The target is a DUF2591 domain-containing protein from the bacterial family Comamonadaceae.

Target sequence: MKTSELGGQVLNDWIAKALGEEPGTAYSTSWPGFDQPLEREAIHVAPMPGKGFQWCAIVVGKPSGRLPEGGPWKEGPNPRIAVGRAIVASRYGAEVPELPLA

Starting design, a 93-residue minibinder: GIKEALKEIKELIKEIFGDDVEISDEELEEIYKDAVKAAKKLKKEYKKEKKKLKTKKAKKEYIKNILDQLKKSGMPPSKFDIRSLVLLYVLLN

Computed backbone of the complex, before any changes:
Amino acid sequence: MKTSELGGQVLNDWIAKALGEEPGTAYSTSWPGFDQPLEREAIHVAPMPGKGFQWCAIVVGKPSGRLPEGGPWKEGPNPRIAVGRAIVASRYGAEVPELPLA
Amino acid sequence: GIKEALKEIKELIKEIFGDDVEISDEELEEIYKDAVKAAKKLKKEYKKEKKKLKTKKAKKEYIKNILDQLKKSGMPPSKFDIRSLVLLYVLLN
Repeated sequence: MKTSELGGQVLNDWIAKALGEEPGTAYSTSWPGFDQPLEREAIHVAPMPGKGFQWCAIVVGKPSGRLPEGGPWKEGPNPRIAVGRAIVASRYGAEVPELPLA
Repeated sequence: GIKEALKEIKELIKEIFGDDVEISDEELEEIYKDAVKAAKKLKKEYKKEKKKLKTKKAKKEYIKNILDQLKKSGMPPSKFDIRSLVLLYVLLN
């Protein structure tokens, strides 16, 4: 399953795994679960200009952070989805299994 | 150069977020360097916007609008807002 296509509960579970957290946080629909990662990591978000307005995000990586430098920008229909996909991509790359293993 | 850019960014932070944002010069320079790395991967997508937004006022209004959209999405104020502001500045200048 492409990381660029993750959404809903599958995305939530992969974000939790990428951050070393237990599953259950609704990352895709609310911001509070991102508070620590947004303060700790070098994550950037911007709109994707042009057709089909989207958001894009990337983990740049820094020595004091826990996430590695990510790959290319990840896109999403809102900033939360873009950030979440970028976090997963920074740790697991462009593809993941459909369901994270425990 | 970077010294001029950081001065303009500080003015922009003050105008958009007011005086209640605390960020050291060292932190801001780090964020700027991170934003330059991030911008390299998005520069082509912003080419058209950069050509359209010719004045400092137009660039400022664009950045303010994007930050307002992030706030409307429910994102709490944080250094993440500053990272987005700096990235947009780099993309447009």

The site on the target centers on a strand running from Ile43 to Met48, together with the strand residues Phe53, Trp55, Cys56 and Ile58. The target's helices contribute Trp31, Leu38 and Pro79, and its loops add Ala42, Pro49, Val60 and Trp73. The binder meets this largely nonpolar surface with its second, third and fourth helices and the loop between the third and fourth.

All structures and binding effects described here are computed, not measured. Each variant is made from the best design so far, called the reference, and compared with it.

## Ile66 to Val

Changing Ile66 to Val leaves predicted affinity flat. In the binder's third helix, either side chain rests against target Pro47 and Trp55, so the extra carbon of isoleucine seems dispensable. The starting design remains the reference.

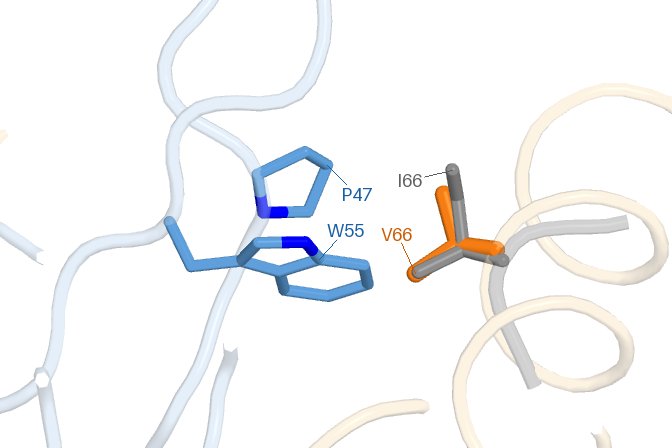
Binder Ile66 to Val beside target Pro47 and Trp55, with the old side chain in gray, the new one in orange and target residues in blue. These views use one predicted model apiece and draw its polar contacts as dashes; the text follows the consensus of the predictions, so the two can differ.

## Ala35 to Leu

Ala35 to Leu appears to impair binding in the model. The alanine, in the binder's second helix, only grazes target His44, whereas leucine packs against it. Binder Pro76 and Leu87 gain contacts, but binder Lys37, Lys41 and Gln69 lose theirs with target Val60, Ile58 and Trp55, respectively. The added bulk may shift how the binder sits, and the change is dropped.

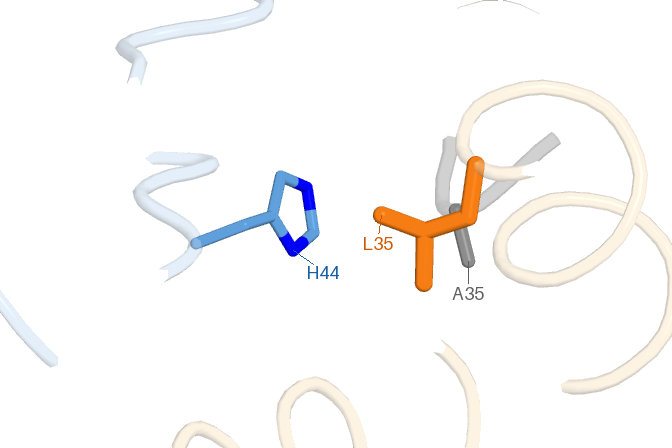
Binder Ala35 to Leu, shown with target His44.

## Lys41 to Gly

When Lys41 to Gly is modeled, the complex is about as stable as before. This second-helix lysine lies against target Ile58, and glycine leaves only a glancing touch on target Trp73. The lost packing probably contributes little. The reference keeps lysine.

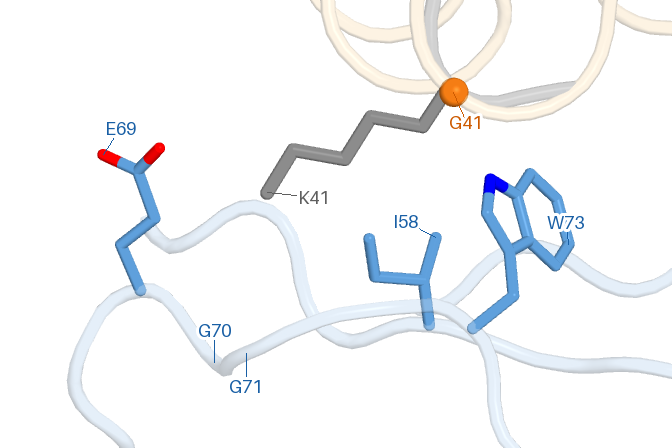
Binder Lys41 to Gly, with target residues including Ile58 and Trp73.

## Lys37 to His

Lys37 to His is expected to leave binding as is. Histidine preserves the second helix's contact with target Val60 and adds a hydrogen bond to target Glu69. That bond may do little more than replace bonds to water, and the change is not kept.

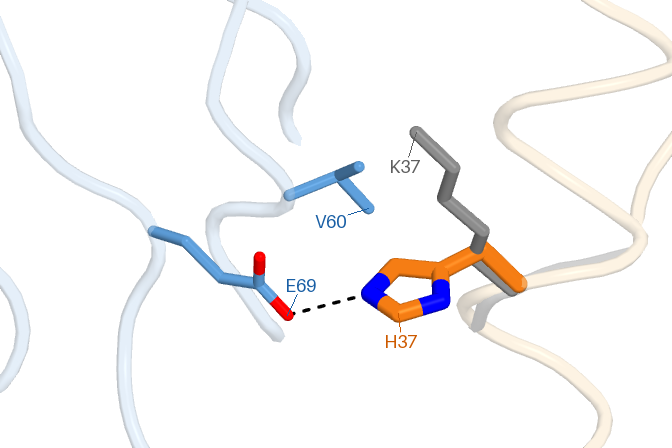
Binder Lys37 to His beside target Val60 and Glu69.

## Ser73 to Ile

With Ser73 changed to Ile, predicted affinity holds level. This binder loop residue gives up its hydrogen bonds to target Trp31, keeps its backbone bond to target Arg80 and gains packing against target Pro79. Binder Phe80 also loses touch with target His44. The gains and losses may cancel, and serine stays.

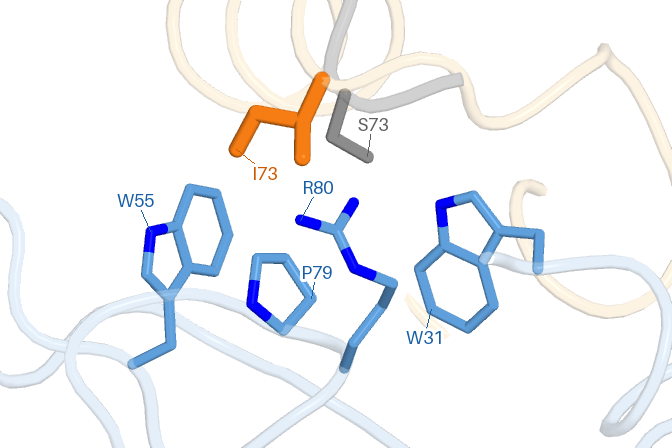
Binder Ser73 to Ile among target Trp31, Trp55, Pro79 and Arg80.

## Ser84 to Tyr

Ser84 to Tyr appears to weaken modeled binding. From the fourth helix, serine forms a hydrogen bond to the backbone of target Val45. Tyrosine packs against that residue instead, while binder Leu70 and Phe80 lose contact with it, and Phe80 also leaves target His44. The large ring seems to crowd out its neighbors, and it is not adopted.

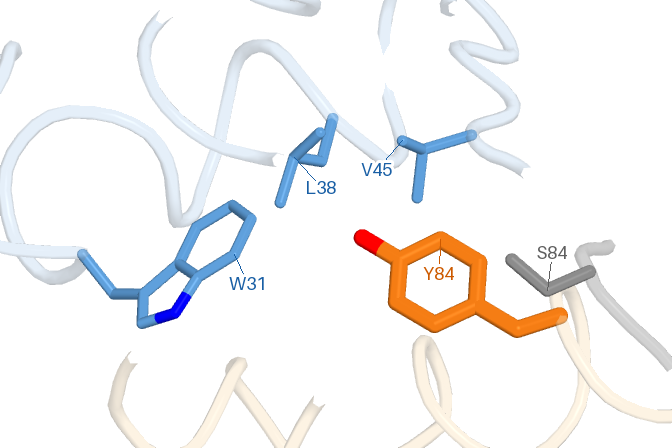
Binder Ser84 to Tyr with target Trp31, Leu38 and Val45.

## Met75 to Arg

Modeling Met75 to Arg gives a more stable complex. Both side chains reach from the binder's loop to target Trp31, so the contacts alone do not explain the gain. One possibility is a favorable interaction between arginine's positive charge and the aromatic ring. This variant becomes the reference, and Arg75 is carried forward.

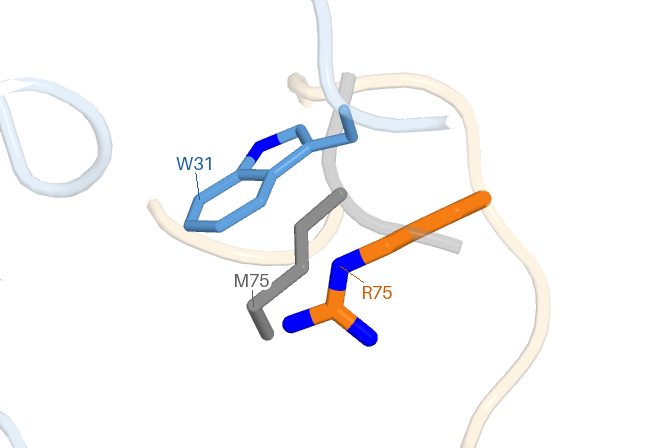
Binder Met75 to Arg beside target Trp31, with the old binder laid onto the new pose.

## Leu42 to Val

Leu42 to Val is expected to weaken binding. In the reference, this second-helix leucine sits against target Cys56 and Trp73. Valine touches target Met48 and Trp73 but misses Cys56, and binder Arg83 gains hydrogen bonds to the backbone of target Leu38 and Glu41. The shorter side chain probably fits less well, so leucine stays.

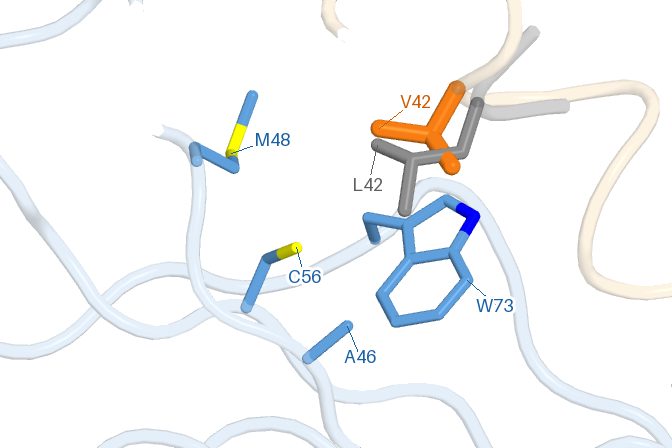
Binder Leu42 to Val among target Ala46, Met48, Cys56 and Trp73.

## Ala38 to Ile

Ala38 to Ile registers no clear shift in predicted affinity. Isoleucine keeps this second-helix position against target His44 and extends to target Ile58 and Trp73. Among other adjustments, target Lys62 forms a salt bridge with binder Asp34 and is no longer near the like charge of binder Arg83. The contacts do not explain the lack of benefit, and the reference is unchanged.

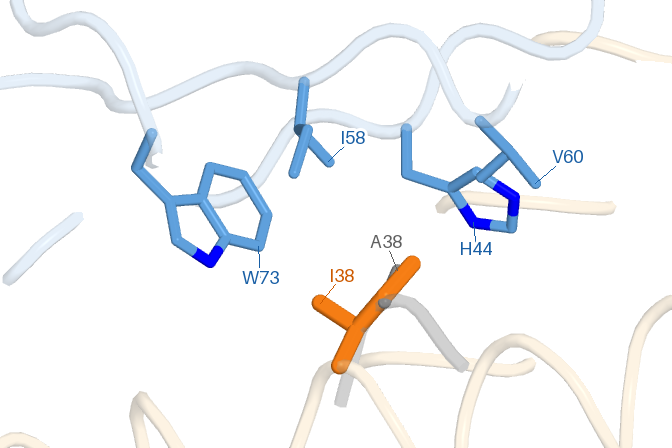
Binder Ala38 to Ile with target His44, Ile58, Val60 and Trp73.

## Leu42 to Met

Leu42 to Met appears to impair predicted binding. Methionine reaches the same target residues as leucine, Cys56 and Trp73, and binder Arg83 gains a bond to the backbone of target Glu41. Since both a shorter and a more flexible side chain fare worse, leucine's particular shape may be what matters. The reference retains it.

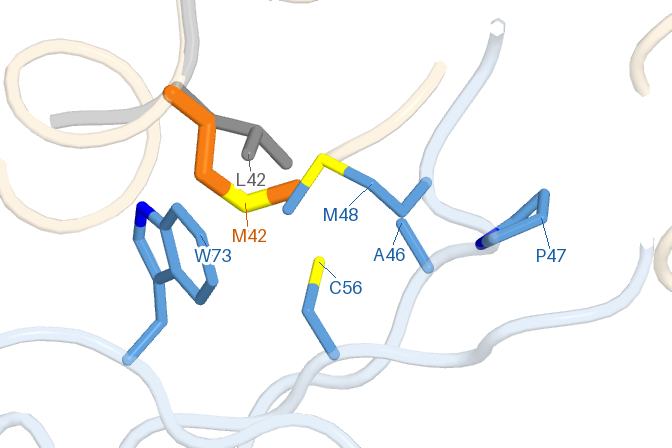
Binder Leu42 to Met, with target residues including Met48, Cys56 and Trp73.

## Tyr46 to Val

When Tyr46 to Val is modeled, the complex is strongly destabilized. Tyrosine reaches from the second helix to lie against target Pro49 and hydrogen-bond to the backbone of target Pro47. Valine still touches Pro49 but has no hydroxyl for the bond, which, along with the missing ring, probably accounts for the loss. New bonds from binder Arg83 to the target backbone do not compensate, and the change is discarded.

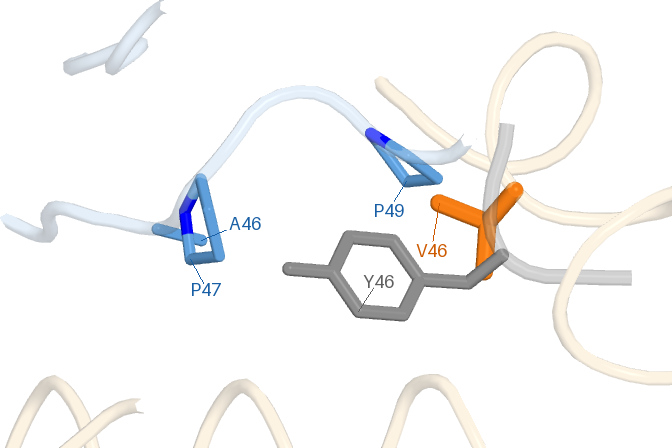
Binder Tyr46 to Val beside target Ala46, Pro47 and Pro49.

## Ala35 to Ser

Ala35 to Ser is expected to make little difference to binding. Serine turns a faint contact with target His44 into a hydrogen bond. Taken with the earlier leucine variant, this suggests that staying small matters more here than engaging the histidine. Alanine remains in the reference.

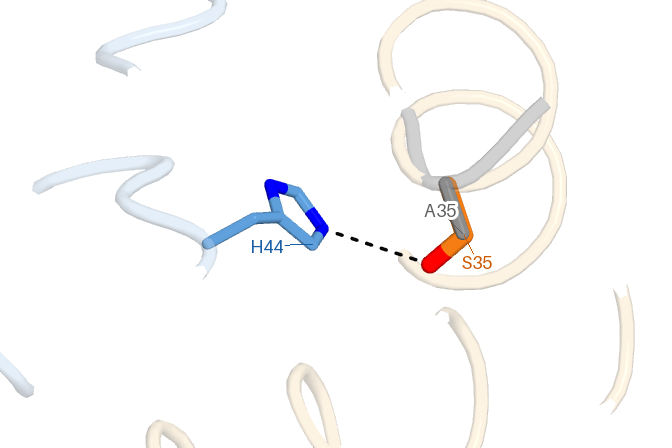
Binder Ala35 to Ser next to target His44.

## Leu87 to Lys

Leu87 to Lys sends predicted affinity sharply down. In the reference, this fourth-helix leucine rests on target His44. The variant cannot be placed reliably on the target, so its contacts are unknown. A plausible cause is the cost of burying a charge in mostly nonpolar surroundings. Leucine is retained.

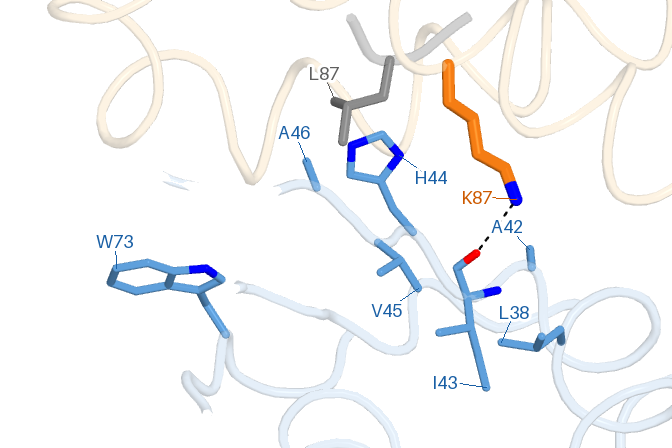
Binder Leu87 to Lys, with target residues including His44, Ala46 and Trp73.

## Leu70 to Ala

Leu70 to Ala appears to impair binding severely in the model. Leucine extends from the third helix to target Val45 and Pro79, while alanine makes no consistent contact with the target. Binder Ser73 also loses a hydrogen bond to target Trp31. The change likely leaves a gap in the hydrophobic packing and is not kept.

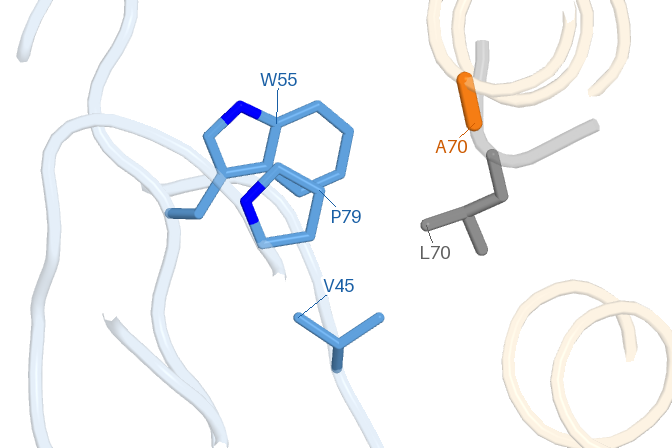
Binder Leu70 to Ala with target Val45, Trp55 and Pro79.

## Ala38 to Val

With Ala38 changed to Val, the modeled complex is stabilized. Valine trades alanine's contact with target His44 for packing against target Ile58 and Trp73. Binder Ile66 gains target Phe53, and binder Arg83 is no longer close to the positive charge of target Lys62.

Isoleucine makes these same gains without a benefit, so the explanation may be a finer matter of fit than the contacts reveal. The variant becomes the reference, carrying both Val38 and Arg75.

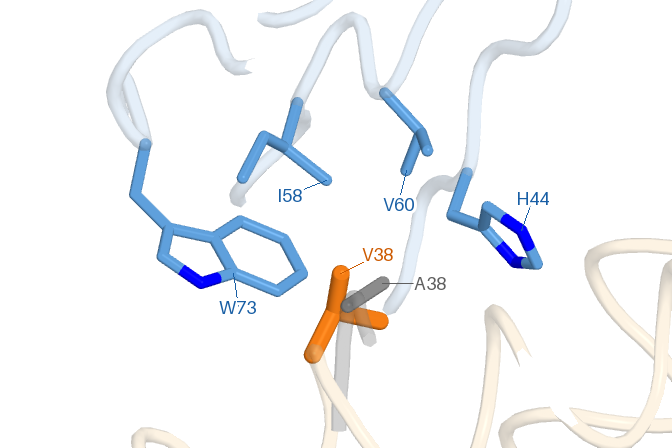
Binder Ala38 to Val among target His44, Ile58, Val60 and Trp73.

## Glu45 to Phe

Glu45 to Phe is expected to leave binding much as it is. From the second helix, the ring keeps glutamate's contact with target Met48 and adds target Lys51. Meanwhile, binder Leu42 loses target Met48 and binder Ile66 loses target Phe53, which may offset the addition. Glutamate stays.

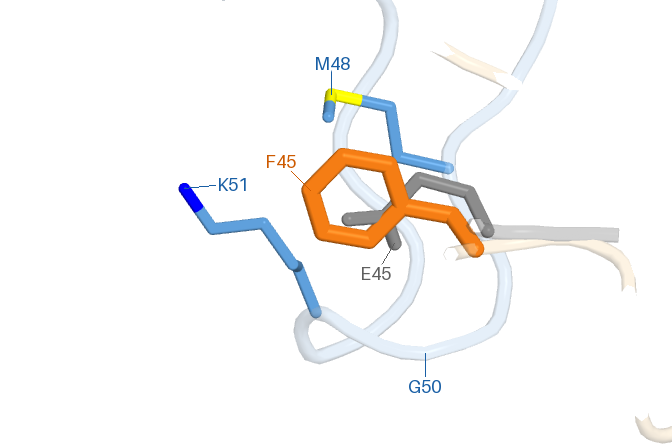
Binder Glu45 to Phe beside target Met48, Gly50 and Lys51.

## Lys79 to Glu

For Lys79 to Glu, predicted affinity is flat. The fourth-helix lysine only brushes target Glu39, and reversing its charge creates a salt bridge with target Lys62. Binder Leu42 again loses target Met48. Salt bridges exposed to water often yield little, which may be the case here. The change is not carried forward.

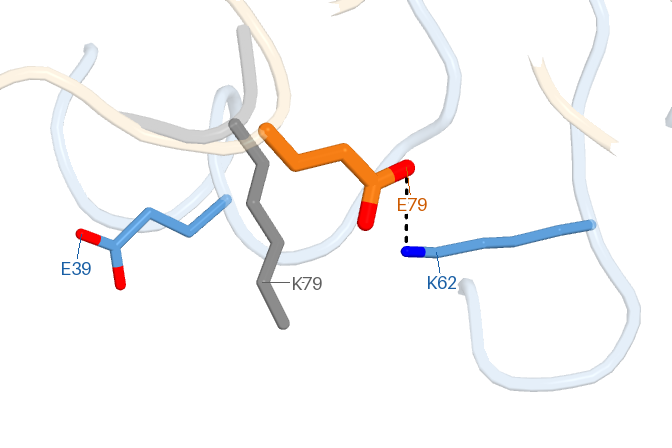
Binder Lys79 to Glu with target Glu39 and Lys62.

## Val38 to Asn

Val38 to Asn appears to have no clear effect on modeled binding. Asparagine keeps target Trp73, gives up target Ile58 and hydrogen-bonds to target His44. Other contacts rearrange, including a new salt bridge from binder Lys37 to target Glu69. Polar contacts seem able to stand in for some of valine's packing, but the reference keeps valine.

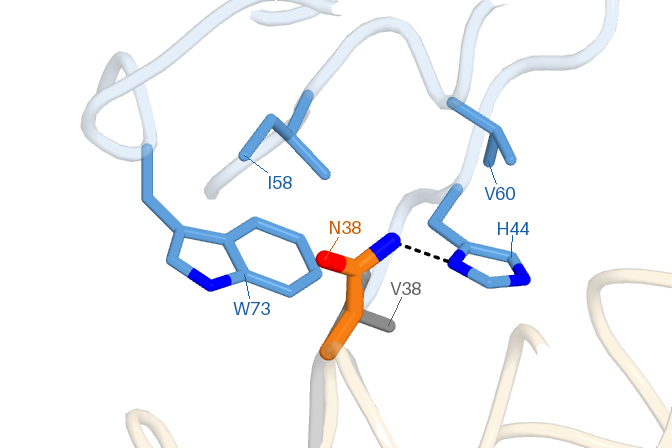
Binder Val38 to Asn with target His44, Ile58, Val60 and Trp73.

## Arg83 to Lys

When Arg83 to Lys is modeled, the complex is far less stable. The fourth-helix arginine lies against target Ala42 and His44. Lysine keeps His44 and bonds to the backbone of target Leu38, but loses Ala42. Although binder Lys41 and Ser73 gain contacts, binder Leu42, Leu70 and Phe80 lose target Met48, Val45 and Ile43, respectively. The charge is the same, so arginine's longer reach and flat tip may help seat the binder. Arginine is kept.

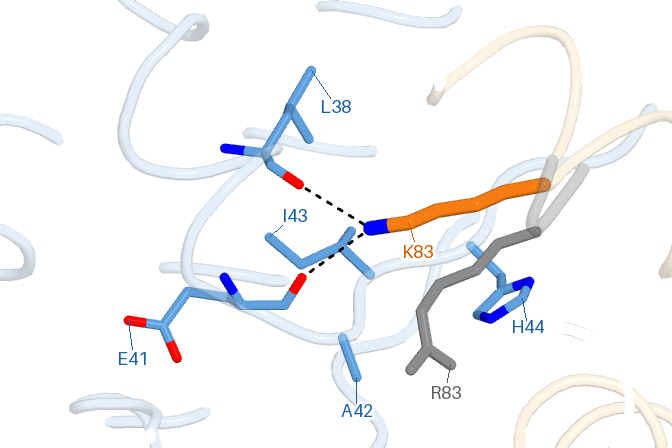
Binder Arg83 to Lys, with target residues including Leu38, Ala42 and His44.

## The final design and what the target favors

The best design combines Ala38 to Val with Met75 to Arg and is predicted to bind far better than the starting design, with a confidently modeled interface.

Final sequence: GIKEALKEIKELIKEIFGDDVEISDEELEEIYKDAVKVAKKLKKEYKKEKKKLKTKKAKKEYIKNILDQLKKSGRPPSKFDIRSLVLLYVLLN

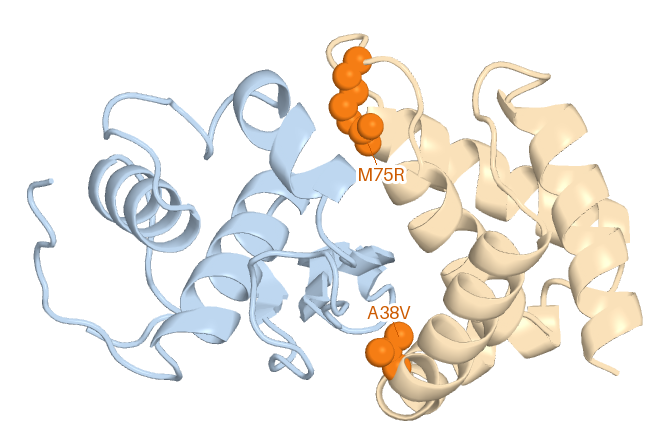
The whole final complex, with the target in pale blue, the binder in pale orange and the changed binder side chains, Val38 and Arg75, as orange spheres.

The predictions favor a binder that covers the target's Ile43 to Met48 strand and its flanks with closely fitted side chains. Four binder positions are especially sensitive to the replacements tried: Tyr46, which bonds to the backbone of target Pro47; Leu70, against target Val45 and Pro79; Arg83, against target Ala42 and His44; and Leu87, which meets target Trp73 in the final model. Binder Leu42 is preferred over valine or methionine beside target Cys56 and Trp73. Binder Phe80 also covers a broad nonpolar patch, though no variant tests it.

The predicted gains come from arginine at binder position 75, against target Trp31, and valine at position 38, against target Ile58 and Trp73, with the similarly sized asparagine doing about as well as valine. Added hydrogen bonds or salt bridges from binder positions 35, 37 and 79 bring no clear advantage. The predictions argue against bulk at binder positions 35 and 84, against shortening Tyr46 or Leu70, and against lysine in place of either Leu87 or Arg83.